Reading a minibinder interface on an oxidoreductase gamma subunit

The target is the gamma subunit of a bacterial pyruvate/2-ketoisovalerate 2-oxoacid:acceptor oxidoreductase: MIYKVLLAGDGGQGVQTIADLICRAAFKKGLEVTEIPNYGLEQRGGASLSFVQISDTKIGYPKFSCADLMLIISNQGRERSLAQKGANTQIIDIKDFKDELEAKKISSQNINIFFLKVLASFFEENGIFNKVDLEQVFEEKFGKKENWLEIKDIFNK

The starting design is an 81-residue minibinder: GGANAVLQLSSEDGIAKIYILAEDGSRHLLLEKPVNDENVKDIVDFFYRIFEKFMEVLKEDPDISDAELVRKMRKIVKAMQ

Co-folded model of the target and the binder:
Amino acid sequence: MIYKVLLAGDGGQGVQTIADLICRAAFKKGLEVTEIPNYGLEQRGGASLSFVQISDTKIGYPKFSCADLMLIISNQGRERSLAQKGANTQIIDIKDFKDELEAKKISSQNINIFFLKVLASFFEENGIFNKVDLEQVFEEKFGKKENWLEIKDIFNK
Amino acid sequence: GGANAVLQLSSEDGIAKIYILAEDGSRHLLLEKPVNDENVKDIVDFFYRIFEKFMEVLKEDPDISDAELVRKMRKIVKAMQ
Repeated sequence: MIYKVLLAGDGGQGVQTIADLICRAAFKKGLEVTEIPNYGLEQRGGASLSFVQISDTKIGYPKFSCADLMLIISNQGRERSLAQKGANTQIIDIKDFKDELEAKKISSQNINIFFLKVLASFFEENGIFNKVDLEQVFEEKFGKKENWLEIKDIFNK
Repeated sequence: GGANAVLQLSSEDGIAKIYILAEDGSRHLLLEKPVNDENVKDIVDFFYRIFEKFMEVLKEDPDISDAELVRKMRKIVKAMQ
């Protein structure tokens, strides 16, 4: 089974951080993984996309035209990812989280951490990763930062 | 040309591989390394450092040919090790 994930946002929103942690988890579990970052050549503020495939079998082709899951965390990301939307694509879009983000006081710089939590649940529901697989690599990457307790709290909200 | 090339990270049979995927679909290996419990973090961190250099090269020379991009990136990756 190949699971195709498109991560889409603005440059600087930490799309690469999310992709990094997915790849680490896949490597640690011995899964096949392919990742193609697509960082625009435009100036600061351009779109940042990452095309990720995760599989328990060989991945024959590194590109995909239709995603199984799309994470969209910006207006630009939404526009740039339209070509990969199919009839069965599951979509996690920041526009659907406005009330929750405000209620939980999630700042713009922590949006990627909040959505990493949302992704962890989706990956577990789809049998790709247990939630702890992503939590483990998340702690490995961030656990020594001075603001770790704040970051950890956001991930658990 | 090289502006349409992408950088790819893969894990294939427990071997991490970093490629340039050229516009014509050809793959050009930059690095391969067996994955183990000790090096996962380093491999993924190294990929994103390579990606930063890859984007710098394309930004500096948007008309770069695929062949010259591959040659430059191989030299850069070797120097980064």

The site includes a target strand running from Glu32 to Tyr39, a helix bearing Gln16, Asp20, Cys23, Arg24 and Phe27, and loops carrying Leu41, Pro62 and Lys63. The binder's first strand pairs with the target strand, and its first helix stretches from target Phe27 to Leu41.

All structures and changes in binding described here are computed, and none is measured. Mutations are always in the binder. Each variant is made from, and compared with, the parent, meaning the best design so far.

Q: Binder Ser11, on the first strand, rests against target Phe27 and makes a backbone hydrogen bond with Val33. Helical Phe47 lies on target Pro37. How does Ser11→Leu + Phe47→Asp fare?

A: It comes out far behind in the prediction, with no reliable pose. Aspartate may suit the nonpolar proline ring poorly, but this pair cannot separate the mutations.

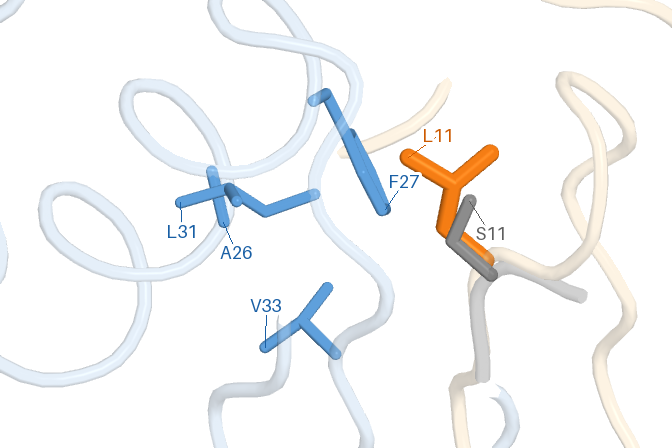
Ser11→Leu near target Phe27, Leu31 and Val33, with the old side chain gray, the new one orange and target residues blue. Only one of the repeated predictions is pictured each time, with dashes for its possible hydrogen bonds; some don't hold up in repeat predictions, and the text doesn't count them.

Q: Binder Leu9 touches target Cys23 and Phe27 and pairs its backbone with Glu35, while helical Lys41 leans on target Arg24. What follows from Leu9→Val + Lys41→Ile?

A: The calculation strongly disfavors it and finds no convincing placement. Valine may be too short to replace leucine, though the isoleucine could also contribute.

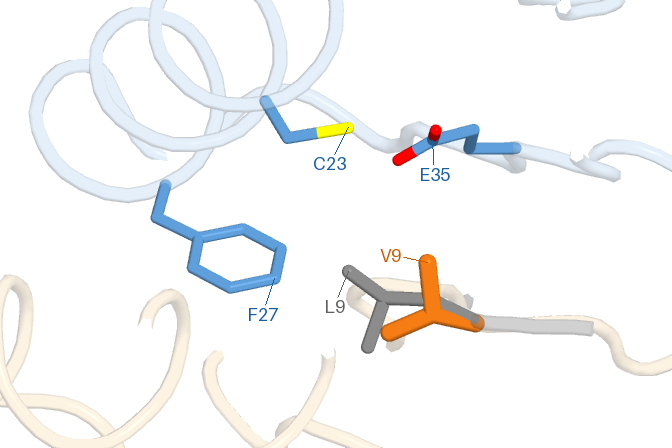
Leu9→Val beside target Cys23, Phe27 and Glu35.

Q: On the binder helix, Asp45 forms a salt bridge with target Arg24 near Asp20, and Phe51 contacts target Gln16, Pro37 and Tyr39. What about Asp45→Trp + Phe51→Ser?

A: The pair is predicted to be very damaging. No dependable complex emerges, plausibly because serine cannot cover the surface that an aromatic ring does. Tryptophan also gives up the charge pair.

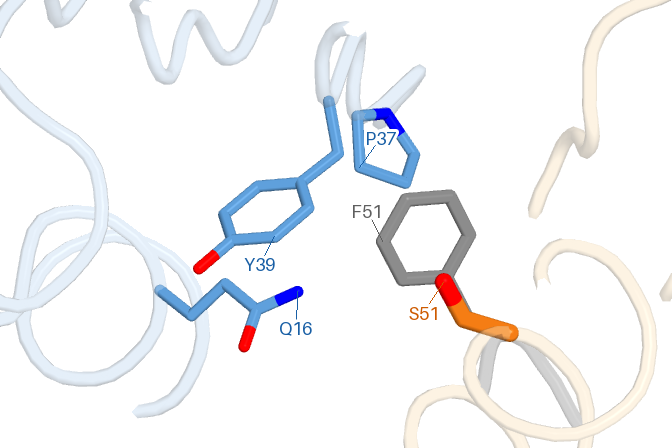
Phe51→Ser overlaid on the parent's pose, with target Gln16, Pro37 and Tyr39.

Q: Binder Gln8 lies across target Thr34, Ile36 and Pro62, and Val44 sits against target Asp20, Arg24 and Phe27. Where does Gln8→Leu + Val44→His land?

A: It falls behind in the prediction. The pose shifts: Leu8 meets target Glu32 and Thr34, while His44 touches Cys23, Arg24 and Phe27 and hydrogen-bonds to the Arg24 backbone. Binder Leu9 loses its backbone pairing with target Glu35, suggesting that the new side chains fit at the expense of strand alignment.

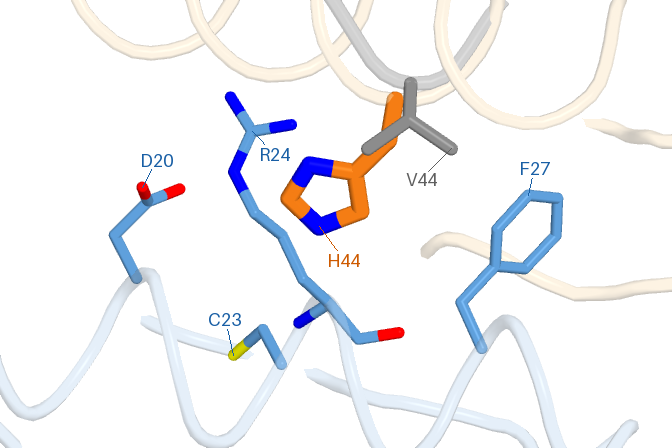
Val44→His with target Asp20, Cys23, Arg24 and Phe27, the old binder overlaid on the new pose.

Q: Binder Asp13, in a loop, makes a backbone hydrogen bond to target Glu32 despite their like charges. Ala16, on the second strand, touches target Phe27. How is Asp13→Val + Ala16→Leu judged?

A: It is heavily disfavored by the calculation, and its position is uncertain. Valine may suit the turn badly, or leucine may crowd target Phe27; removing a repulsion is evidently not enough.

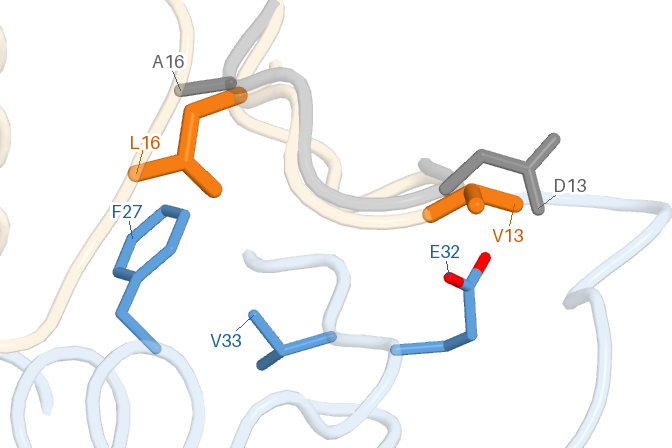
Asp13→Val + Ala16→Leu overlaid on the parent's pose, near target Phe27, Glu32 and Val33.

Q: Binder Ser11 adjoins target Phe27 and Val33, while helical Lys59 has no consistent partner. What does Ser11→Leu + Lys59→Arg do?

A: It comes out ahead in the prediction and becomes the parent. Leu11 keeps the backbone bond and packs against target Phe27 and Val33, and Arg59 reaches target Gln43. Binder Glu12 gains a hydrogen bond to the target Ile59 backbone, while Leu9 leaves Cys23 and Phe27. Leucine probably covers this nonpolar patch better than serine, which makes Asp47 the likelier culprit in the first variant.

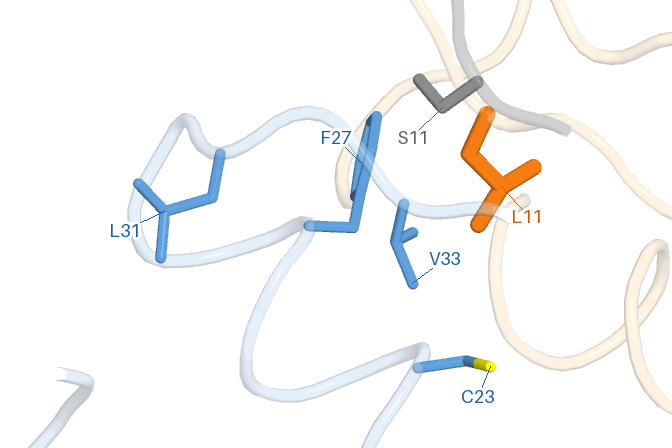
Ser11→Leu among target Cys23, Phe27, Leu31 and Val33.

Q: Binder Lys41 touches target Arg24, and Phe51 rests on target Pro37 and Tyr39. How does Lys41→Glu + Phe51→Tyr compare?

A: The calculation disfavors it. Glu41 forms a salt bridge with target Arg24, but Tyr51 keeps only Pro37. The lost ring packing may outweigh the charge pair in this model.

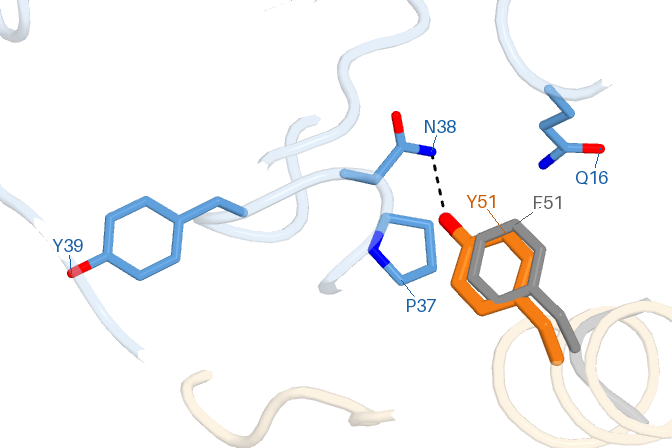
Phe51→Tyr beside target Gln16, Pro37, Asn38 and Tyr39.

Q: With binder Lys41 against target Arg24 and Phe47 against target Pro37, what comes of Lys41→Thr + Phe47→Tyr?

A: The pair is predicted to be tolerated, with no clear gain, and the parent stays. Thr41 hydrogen-bonds to target Arg24, and Tyr47 keeps Pro37 while hydrogen-bonding to Glu35. Retaining the ring may be what counts, as the added bonds bring no evident benefit.

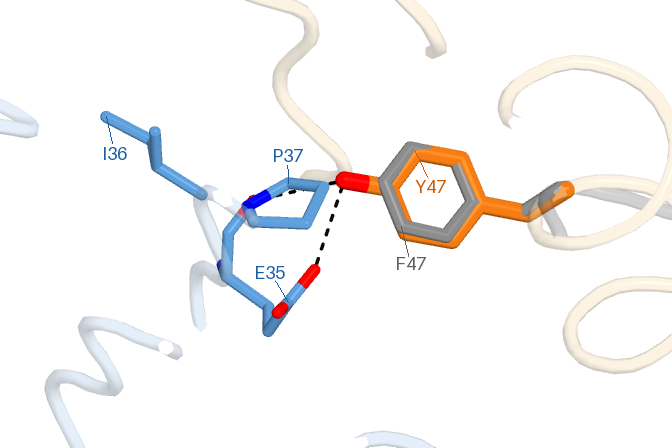
Phe47→Tyr next to target Glu35, Ile36 and Pro37.

Q: Binder loop residue Asp37 only grazes target Phe27 and Lys28. Helical Tyr48 contacts target Gln16, Asp20 and Glu35, hydrogen-bonding to the last. What is the result of Asp37→Asn + Tyr48→His?

A: This variant is predicted to be advantageous and is carried forward. Asn37 stays peripheral, while His48 keeps target Gln16, Asp20 and the bond to Glu35. Binder Phe47 now touches target Glu35, and Asp45 gains a salt bridge with target Lys141. A smaller polar ring may fit this acidic spot better, though neither mutation is tested alone.

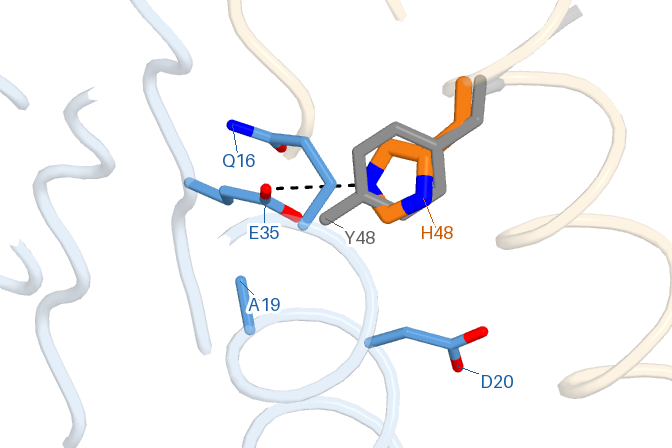
Tyr48→His among target Gln16, Ala19, Asp20 and Glu35.

Q: Binder Leu7 brushes the target strand from Glu35 to Pro37, and Phe51 now lies along target Pro37, Asn38 and Tyr39. How does Leu7→Met + Phe51→Tyr perform?

A: It finishes level in the prediction and is not kept. Met7 remains marginal. Tyr51 loses target Asn38 but holds Pro37 and Tyr39 and hydrogen-bonds to the Tyr39 backbone, so tyrosine seems acceptable when it preserves that packing.

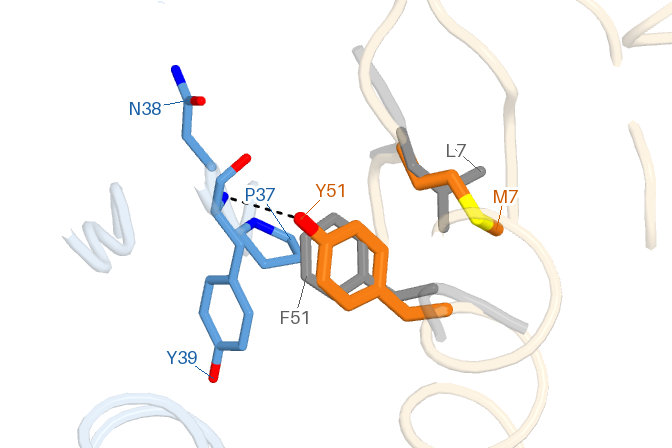
Leu7→Met + Phe51→Tyr, with target Pro37, Asn38 and Tyr39.

Q: On the binder's first strand, Val6 contacts target Ile36, and Ser10 now sits loosely by target Val33 and Thr34. What happens with Val6→Gly + Ser10→Ala?

A: The prediction puts it far behind. The binder adopts a different pose, with Gly6 scarcely touching the target and Ala10 against target Glu32. Glycine removes a nonpolar contact and favors strands less than valine, which may loosen the pairing.

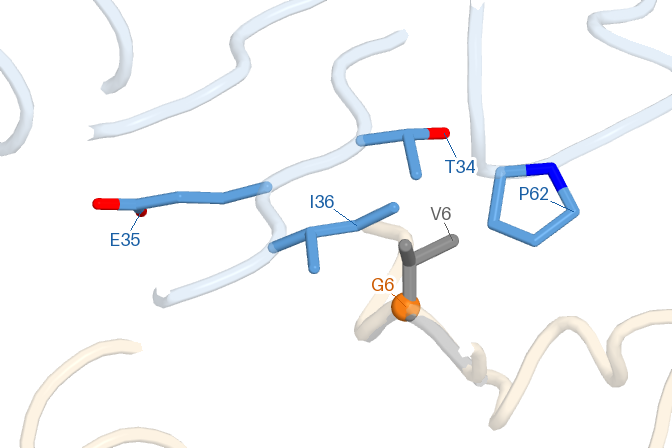
Val6→Gly with target Thr34, Glu35, Ile36 and Pro62, the old binder overlaid on the new pose.

Q: Binder Leu9 pairs its backbone with target Glu35, and Leu21, on the second strand, touches target Pro62 and Lys63. How about Leu9→Glu + Leu21→Met?

A: Severe damage is predicted, and no trustworthy pose results. A carboxylate near target Glu35 and the nonpolar Phe27 patch seems more disruptive than the conservative methionine.

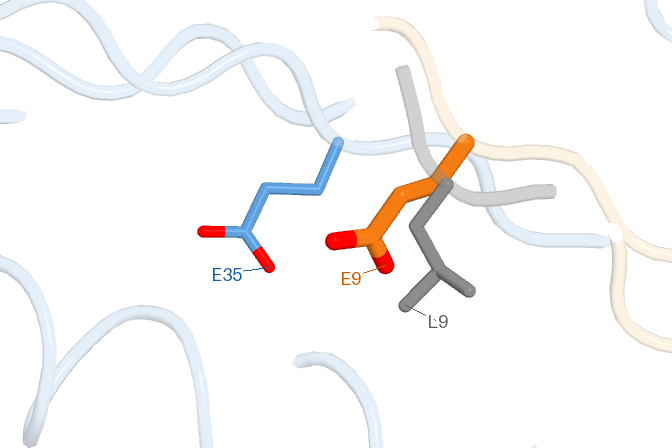
Leu9→Glu overlaid on the parent's pose, beside target Glu35.

Q: Binder Leu9 and Leu11 make backbone bonds to target Glu35 and Val33 respectively, and Leu11 also covers Phe27. What is expected of Leu9→Pro + Leu11→Val?

A: The calculation disfavors it sharply and cannot place the binder with confidence. Proline lacks the backbone NH used in strand pairing, and valine has less reach than leucine, so both could contribute.

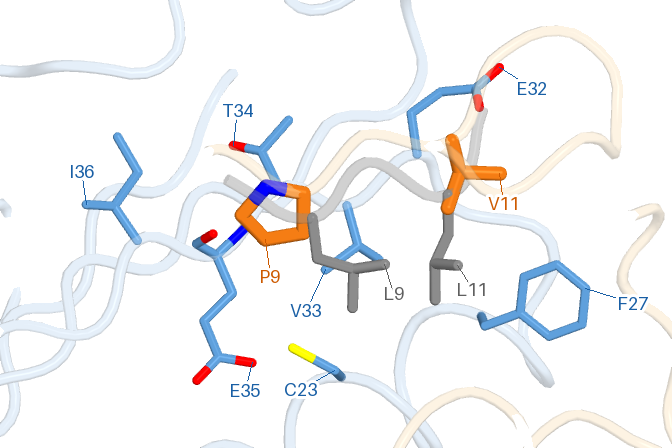
Leu9→Pro + Leu11→Val overlaid on the parent's pose, with target Phe27, Val33 and Glu35.

Q: Binder Leu11 lies against target Phe27, and helical Glu52 hydrogen-bonds to target Tyr39. Where does Leu11→Ser + Glu52→Asp stand?

A: It trails far behind in the prediction. Ser11 keeps target Phe27 and the Val33 backbone bond, but Asp52 has no steady partner. Binder Leu9 returns to target Cys23 and Phe27, while Glu12 loses target Ile59 and Asp45 loses Lys141. This partly reverses the rearrangement that came with Leu11, hinting that its bulk matters.

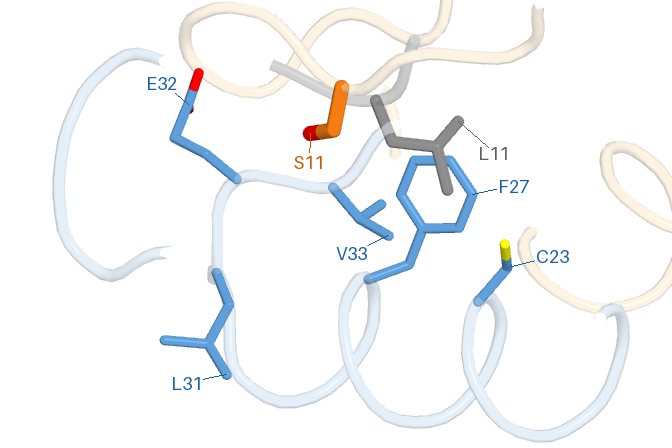
Leu11→Ser near target Cys23, Phe27, Leu31 and Val33.

Q: Binder Phe47 contacts target Glu35 and Pro37, and Arg59 now hydrogen-bonds to the backbone of target Gly40. What is the effect of Phe47→Val + Arg59→Tyr?

A: The pair is predicted to be damaging. Val47 makes no lasting contact, and Tyr59 trades the hydrogen bond for packing on target Leu41. Being nonpolar is apparently insufficient at position 47 without the size to reach the target.

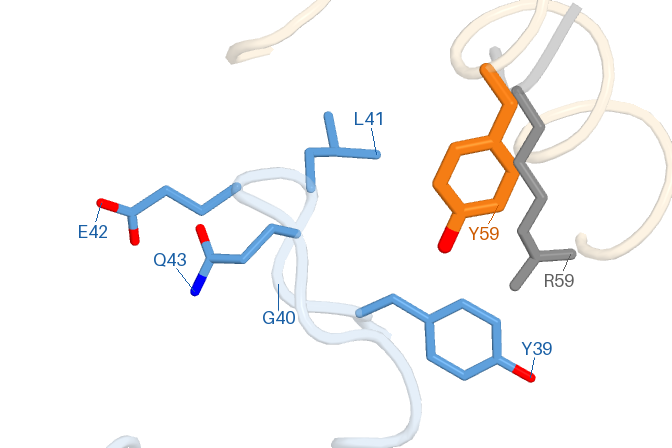
Arg59→Tyr by target Tyr39, Gly40, Leu41 and Gln43.

Q: Binder Phe47 and Phe51 together cover target Glu35, Pro37, Asn38 and Tyr39. How does Phe47→Glu + Phe51→Met do?

A: It is disfavored by the calculation. Glu47 loses its packing and brings negative charge near target Glu35, while Met51 keeps Pro37 and Tyr39. As with Asp47, an acid looks a poor substitute for the ring.

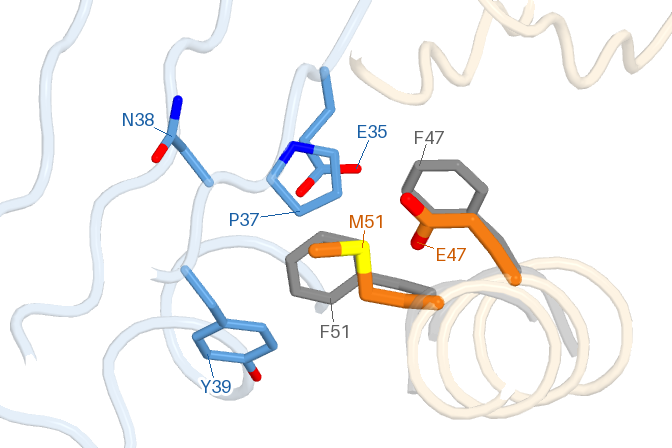
Phe47→Glu + Phe51→Met with target Glu35, Pro37, Asn38 and Tyr39.

Q: Binder Arg27, on the third strand, skims target Gly60 and Pro62. Binder Lys41 touches the similarly charged target Arg24. What does Arg27→Lys + Lys41→Gln yield?

A: It comes out behind in the prediction. Lys27 has no regular contact, and Gln41 hydrogen-bonds to target Arg24. These small changes do not readily explain the decline.

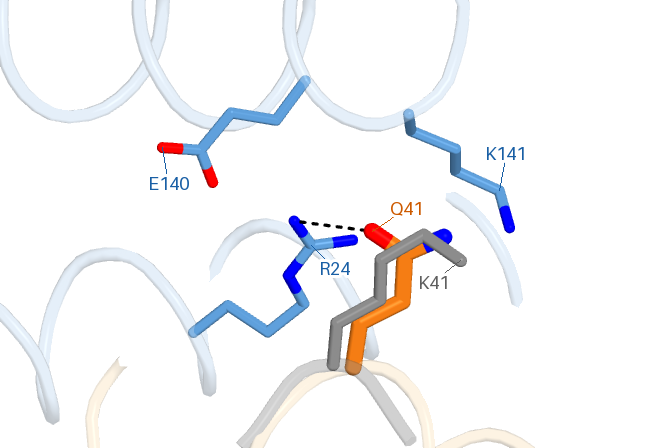
Lys41→Gln near target Arg24, Glu140 and Lys141.

Q: Binder Gln8 rests on target Ile36 and Pro62, and Lys41 remains beside target Arg24. How does Gln8→Val + Lys41→Glu turn out?

A: The calculation favors it, making it the new parent. Val8 keeps both partners, and Glu41 touches target Arg24 without a salt bridge, near the like-charged Glu140. Binder Val6 gains target Lys63, Leu21 gains Tyr61, and Arg27 bonds to the Gly60 backbone. Strand-favoring valine plausibly suits this nonpolar surface. Glu41 also appeared in a disfavored variant, so its share is unclear.

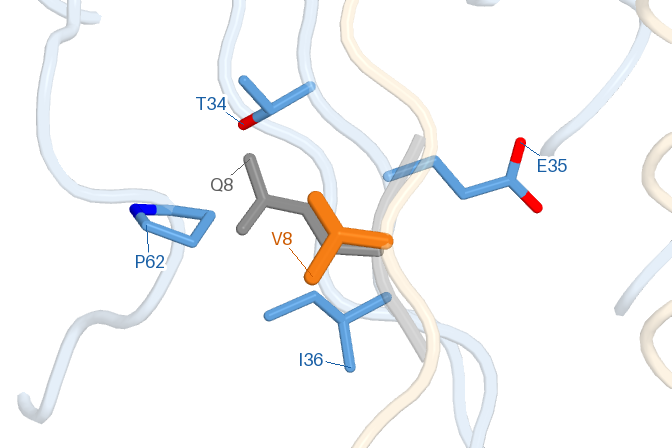
Gln8→Val beside target Thr34, Glu35, Ile36 and Pro62.

Q: Binder Asp45 forms salt bridges with target Arg24 and Lys141, while Glu52 now has no stable partner. What follows from Asp45→Ile + Glu52→Asp?

A: The prediction is essentially unchanged, and the parent stays. Neither new residue holds a target contact, so these salt bridges appear dispensable. The tolerance also points toward Ser51 and Ser11 in the earlier setbacks involving positions 45 and 52, although the parents differ and tryptophan is bulkier than isoleucine.

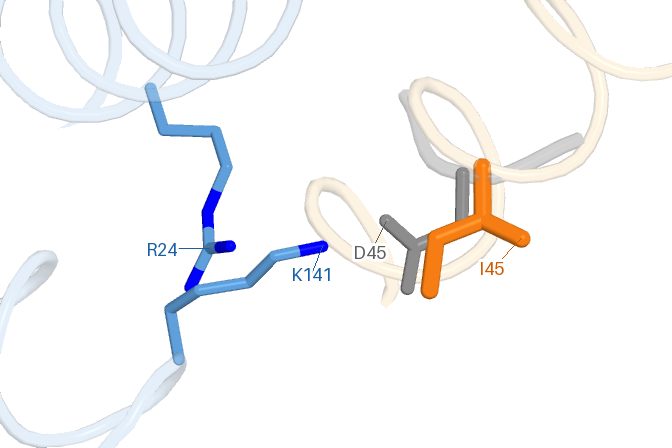
Asp45→Ile near target Arg24 and Lys141.

The best design overall carries Gln8→Val + Ser11→Leu + Asp37→Asn + Lys41→Glu + Tyr48→His + Lys59→Arg. It comes out far ahead of the start in the prediction, with a confidently modelled interface.

Its sequence is: GGANAVLVLSLEDGIAKIYILAEDGSRHLLLEKPVNNENVEDIVDFFHRIFEKFMEVLREDPDISDAELVRKMRKIVKAMQ

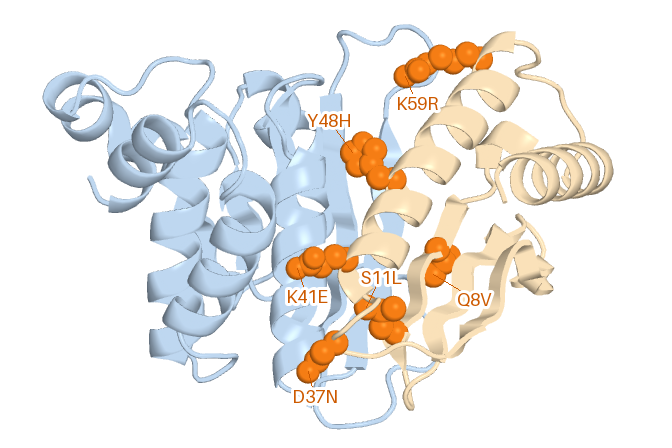
The final complex, with the target pale blue, the binder pale orange and side chains that differ from the start as orange spheres.

Because every variant pairs mutations, what this target wants from a binder is inferred. The predictions favor an intact strand pairing, from binder positions 9 and 11 to target Glu35 and Val33. Along that strand they favor valine at 6 and 8 over target Ile36, leucine at 9, and leucine at 11 against target Phe27.

On the binder helix, they favor aromatic rings at 47 and 51 over target Pro37, with tyrosine sometimes tolerated. The best design also has compact valine at 44, histidine at 48 near target Gln16 and Asp20, and arginine at 59 reaching the target Gly40 backbone. Binder positions 41 and 45 look more permissive, and salt bridges to target Arg24 bring no dependable predicted gain.

The predictions argue against glycine or proline in the pairing strand, acids at binder positions 9 and 47, smaller side chains at 9, 11, 47 and 51, and added bulk that pushes the strands out of alignment.